Substitutions in a nanobody designed against a heme-binding protein from Pseudomonadota

Target, the heme-binding protein: MNVRNLLAATAIASLPASPAAAQEALVTYKSLSPEVALDLARATLADCQNRGFQVAVAIVDRFGVTQVLLRDRFAGPHTVSTASGKAWTAVSFRTNTTELNTLSQPGTMQAGIRNLPGSVIIGGGVTVEAAGSLVGAVGVSGAPGGDADEACAKAGIAAIRDKLDF

Starting nanobody, numbered sequentially along the chain, as is the target: QVQLVETGGGLVQPGGSLKLSCAASGSIRDNGLVGWYRQAPGKQRELVATMFGDHVLFSEDSVKGRFTISRDNAKNTVYLQMNSLKPEDTAVYYCNAFLFGRGHADYWGQGTQVTVSS

All structures and outcomes described here are model-based predictions, and none has been tested by experiment.

In design 1, the binder was changed from F to L at position 98, in CDR3. The predicted outcome for binding was a decline. In the parent, here the starting nanobody, F98 lay against L103 and Q110 of the target, whereas the variant could not be placed on the target with confidence. Leucine is hydrophobic but smaller, and it may have covered these helical residues less well than a flat ring. The substitution was not kept.

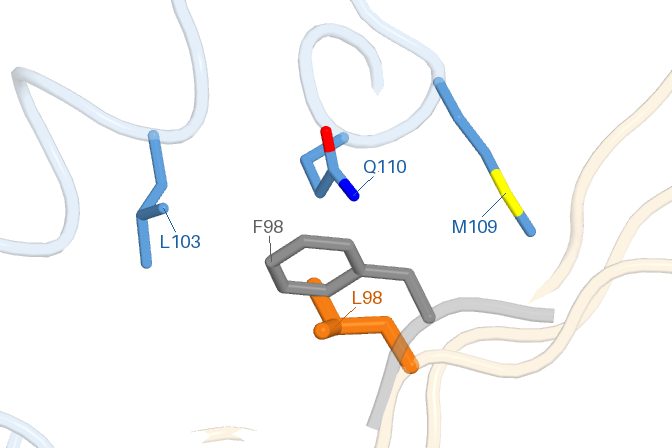
F to L at binder position 98, with the old side chain in gray, the new one in orange and target residues L103, M109 and Q110 in blue. In every panel, a dashed line is a polar contact in that particular model; some don't hold up in repeat predictions, and the text doesn't count them.

Judged against the parent, G to I at CDR3 position 101 (design 2) was predicted to diminish binding. The backbone of G101 had formed a hydrogen bond with target T95, and no reliable pose was found after the substitution. Glycine allows backbone angles and close approaches that a branched side chain hinders, so isoleucine may have distorted the loop or crowded the target. Glycine was retained.

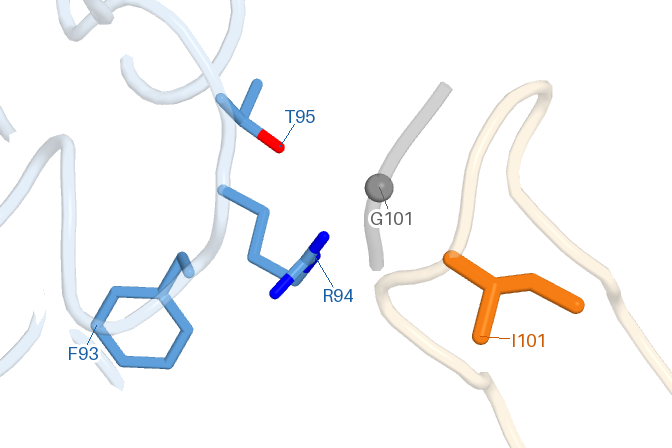
G to I at binder position 101, beside target F93, R94 and T95.

Design 3, with F to R at CDR3 position 100, was a weaker predicted hit than the parent. The binder's F100 had rested on a largely hydrophobic patch formed by target F93, L100, Q110 and I113. With arginine, the binding mode became uncertain. Losing the ring and bringing a charge onto this patch could both have been costly, and the parent was left unchanged.

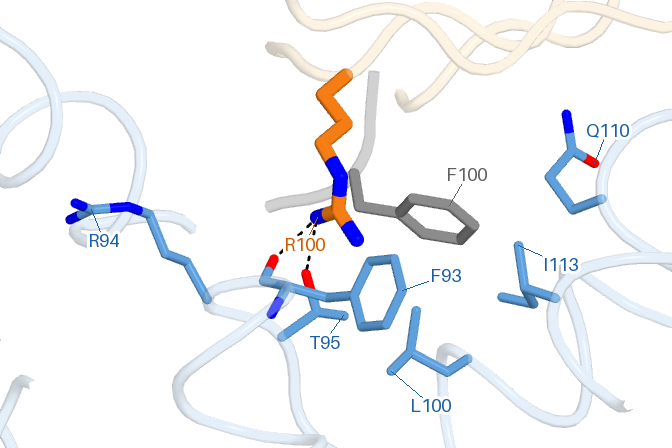
F to R at binder position 100, with target F93, R94, T95, L100, Q110 and I113.

Carrying L to I at CDR2 position 57, design 4 was predicted to bind like the parent. L57 had lain against target G112, I113 and L116, and its backbone had made a hydrogen bond with N115. I57 made no consistent contact, but the binder's H104 gained a hydrogen bond to target E99. A gain in CDR3 may thus have offset the loss in CDR2, although the contacts alone could not establish this. The substitution was not carried forward.

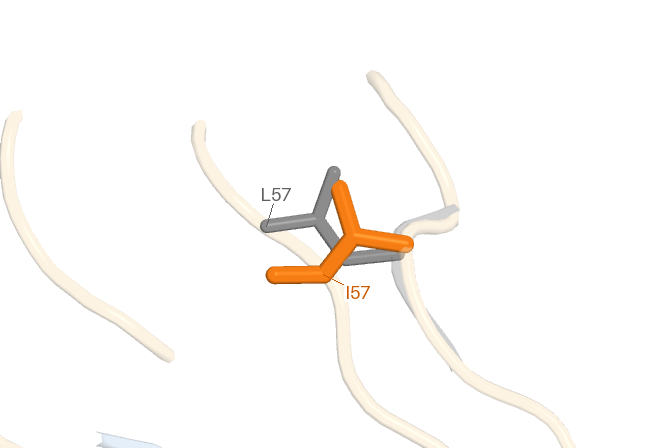
L to I at binder position 57, with the old binder laid onto the new pose and no target residue close enough to be drawn.

Two changes were made in design 5: L to V at position 33, in CDR1, and F to Y at position 98. The computed outcome for binding was a decline. L33 had contacted target M109, Q110 and I113, sharing Q110 with the binder's F98, and the variant had no dependable pose. Valine shortens the reach of the side chain, while tyrosine adds a hydroxyl that needs room and a polar partner. Either could have been responsible, and neither was kept.

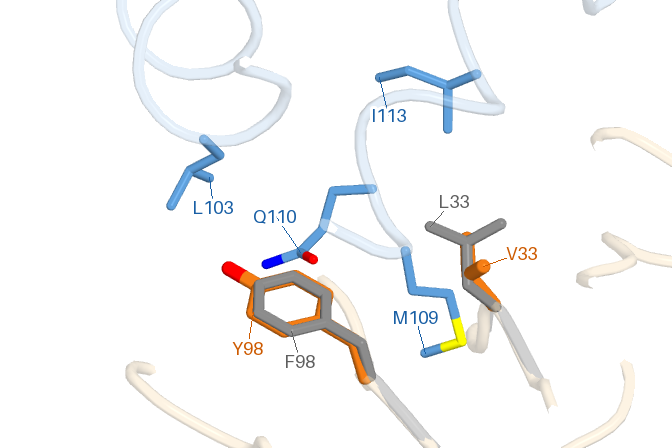
F to Y at binder position 98 and L to V at position 33, laid onto the parent's pose near target L103, M109, Q110 and I113.

Relative to the parent, N to S at position 96 together with F to L at position 100 (design 6) conferred diminished predicted binding. Both sites lay in CDR3, where N96 had touched target M109 and F100 had covered the patch around target F93. The model could not settle on a complex. Both replacements were smaller and may have left gaps at the interface, but their effects could not be separated. The pair was discarded.

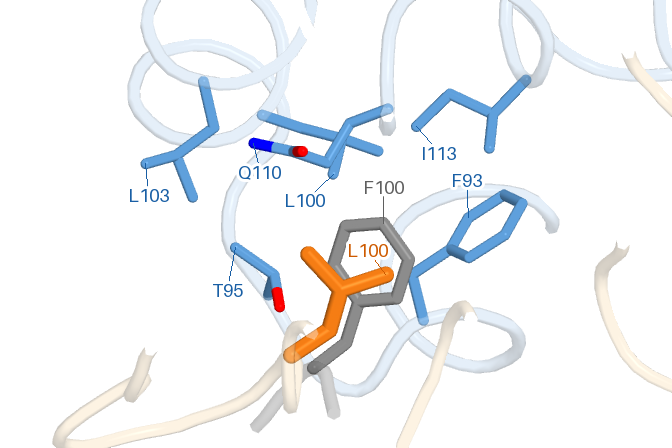
F to L at binder position 100, with target F93, T95, L100, L103, Q110 and I113.

Design 7, with L to F at position 33 and F to L at position 98, was modelled as a weaker hit than the parent. The pair swapped a ring and an aliphatic side chain between two sites that had both contacted target Q110, and it gave no trustworthy pose. Leucine at 98 had already been unfavorable alone, so the result showed only that a ring at 33 did not rescue it. The parent was retained.

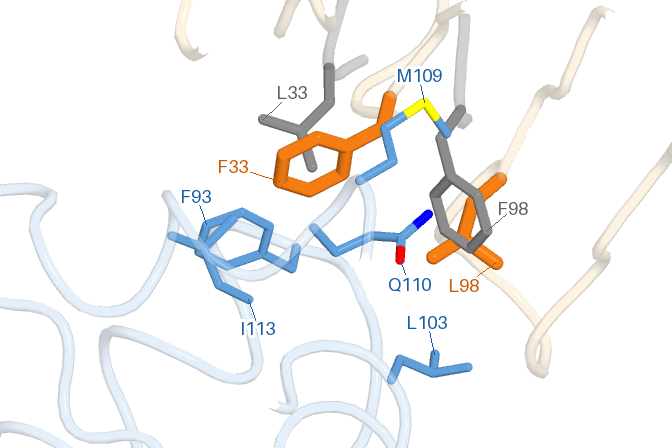
L to F at binder position 33 and F to L at position 98, with target F93, L103, M109, Q110 and I113.

Carrying F to I at position 98, design 8 was expected to bind worse than the parent. The packing of F98 on target L103 and Q110 again gave way to an uncertain placement. Since neither leucine nor isoleucine could stand in for phenylalanine, the site appeared to depend on the size or flatness of the ring as well as on hydrophobicity. F98 stayed.

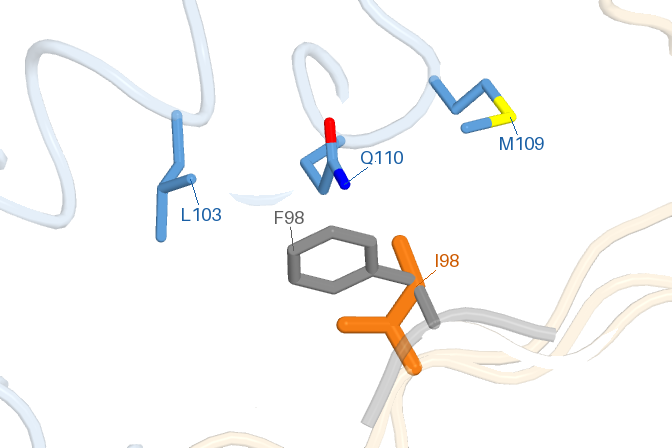
F to I at binder position 98, beside target L103, M109 and Q110.

In design 9, the binder was changed from N to Q at CDR1 position 31 and from F to Y at position 100. The predicted outcome was a decline in binding. N31 had only grazed target S92 and R94, whereas F100 had been closely engaged, and the variant could not be positioned reliably. A hydroxyl on the hydrophobic patch was a plausible cause, but the longer glutamine could not be excluded. Neither substitution was adopted.

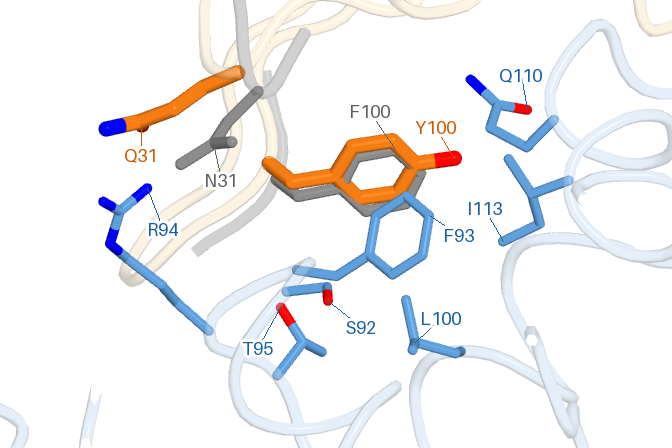
F to Y at binder position 100 and N to Q at position 31, with target residues including S92, F93, R94, L100 and I113.

Judged against the parent, H to Y at CDR2 position 55 (design 10) conferred essentially no change in predicted binding. Histidine and tyrosine each lay against L116, in a loop of the target. Either ring seemed able to supply this contact, and the larger one found no additional partner. Histidine was kept.

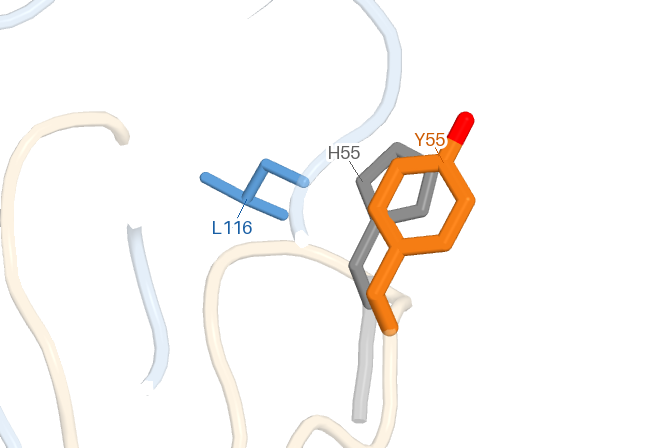
H to Y at binder position 55, next to target L116.

Design 11, with F to I at CDR2 position 52, was a weaker predicted hit than the parent. F52 had spanned target F93 and L116, and with isoleucine no pose was well supported. The shorter, branched side chain probably could not bridge the two residues or meet target F93 ring to ring. The substitution was dropped.

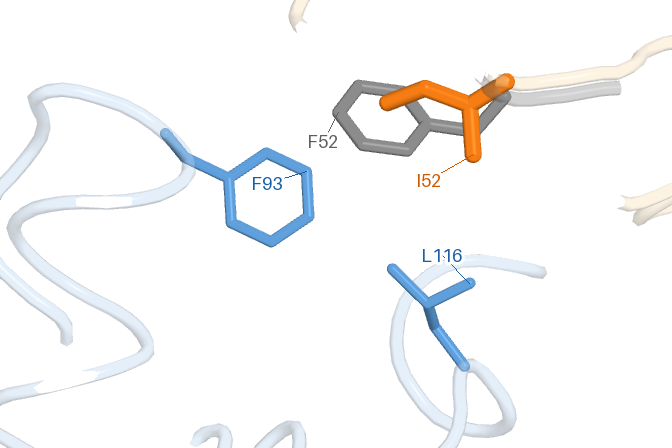
F to I at binder position 52, with target F93 and L116.

Carrying L to V at position 33 and F to T at position 100, design 12 was predicted to bind worse than the parent. Both original side chains had contacted target Q110 and I113, and the variant lacked a credible pose. Shrinking both probably removed much of the cover from this surface, although the share of each was unknown. Every replacement of F100 had accompanied a predicted decline, but only arginine had been examined alone. The parent stood.

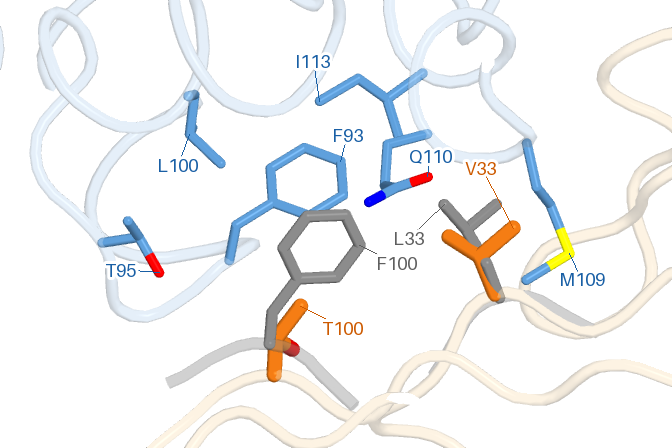
F to T at binder position 100 and L to V at position 33, laid onto the parent's pose near target residues including F93, L100, M109, Q110 and I113.

Two changes were made in design 13: R to A at CDR1 position 29 and G to R at CDR2 position 53. The predicted outcome for binding was an improvement. R29 had placed a positive charge near target R94, whereas A29 made no regular contact. G53 had had no stable partner, but R53 formed a hydrogen bond with the backbone of target S92. Elsewhere, the binder's D30 gained a salt bridge with target R94 and its H104 came to lie against target E99, while framework L47 lost contact with target M109. Relief of charge repulsion and the new hydrogen bond could each have helped, and neither was isolated. This design became the parent.

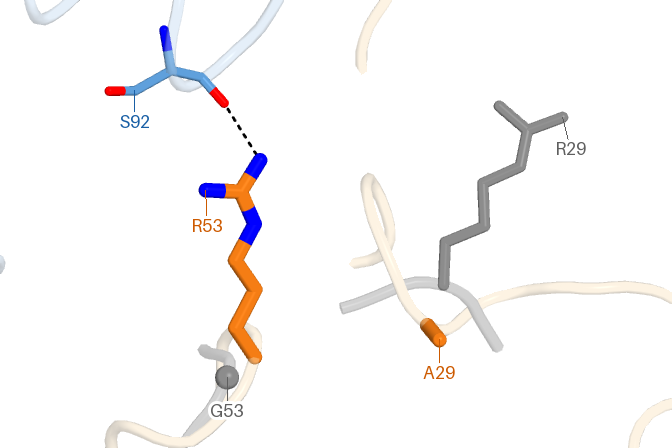
G to R at binder position 53 and R to A at position 29, with target S92.

Judged against this new parent, D to N at CDR3 position 106 (design 14) was predicted to improve binding. Both side chains merely brushed target M109, so the contacts did not explain the result. Removing a negative charge at the edge of the interface, with little change of shape, was one possible reason. The substitution was added to the parent.

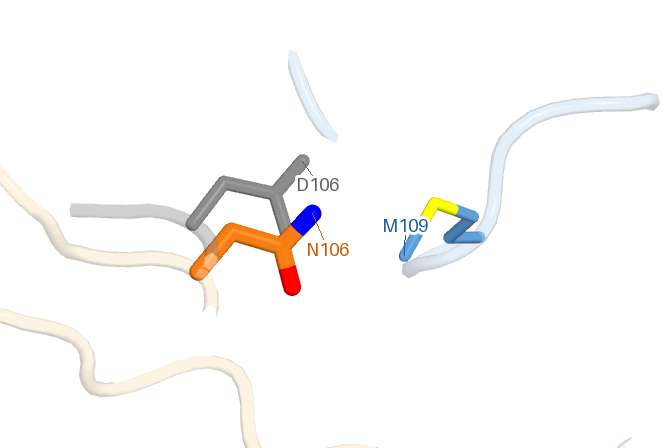
D to N at binder position 106, near target M109.

Design 15, with F to E at CDR2 position 58, was a far stronger predicted hit than the parent. F58 had made no lasting contact, whereas E58 lay against target G112 and formed a hydrogen bond with its backbone. Glycine leaves the main chain accessible, which may explain why a polar side chain suited this site better than a ring. In addition, framework Y37 regained its packing on target M109, and the binder's R53 made a further hydrogen bond to target S92, suggesting a closer fit beyond the substituted site. The substitution was kept.

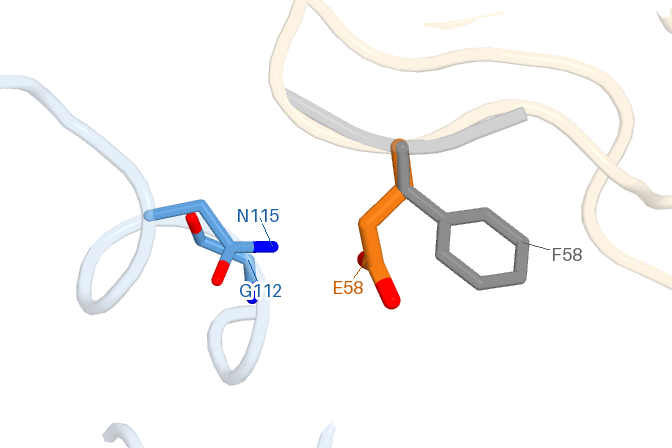
F to E at binder position 58, with target G112 and N115.

Design 15 was the best overall, with a confidently modelled interface and far better predicted binding than the starting nanobody. It combined R to A at position 29, G to R at 53, D to N at 106 and F to E at 58.

Final nanobody: QVQLVETGGGLVQPGGSLKLSCAASGSIADNGLVGWYRQAPGKQRELVATMFRDHVLESEDSVKGRFTISRDNAKNTVYLQMNSLKPEDTAVYYCNAFLFGRGHANYWGQGTQVTVSS

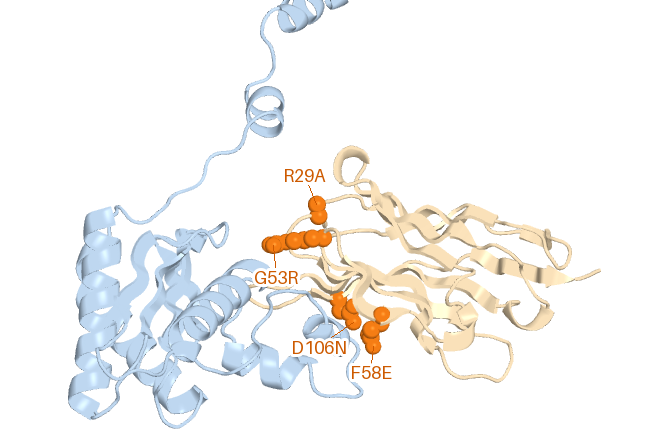
The whole final complex, with the target in pale blue, the binder in pale orange and the side chains that differ from the start as orange spheres.

Taken together, the predictions favored a hydrophobic center built on phenylalanines: binder F52 against target F93 and L116, binder F98 against target Q110, and binder F100 against target F93, L100, Q110 and I113. Binder L33 and L57 added aliphatic packing on target I113, and framework Y37 and W108 covered target M109. Position 55 accepted histidine or tyrosine, and position 57 tolerated isoleucine without benefit.

Around this center, the predictions favored polar partners: a glutamate at binder position 58 for the backbone of target G112, an arginine at 53 for target S92, an aspartate at 30 for target R94 and a histidine at 104 for target E99, along with a neutral amide at 106. They argued against aliphatic replacements at 52 and 98, arginine at 100 and a bulky branched residue in place of G101. Less directly, they also argued against a positive charge at position 29, close to target R94.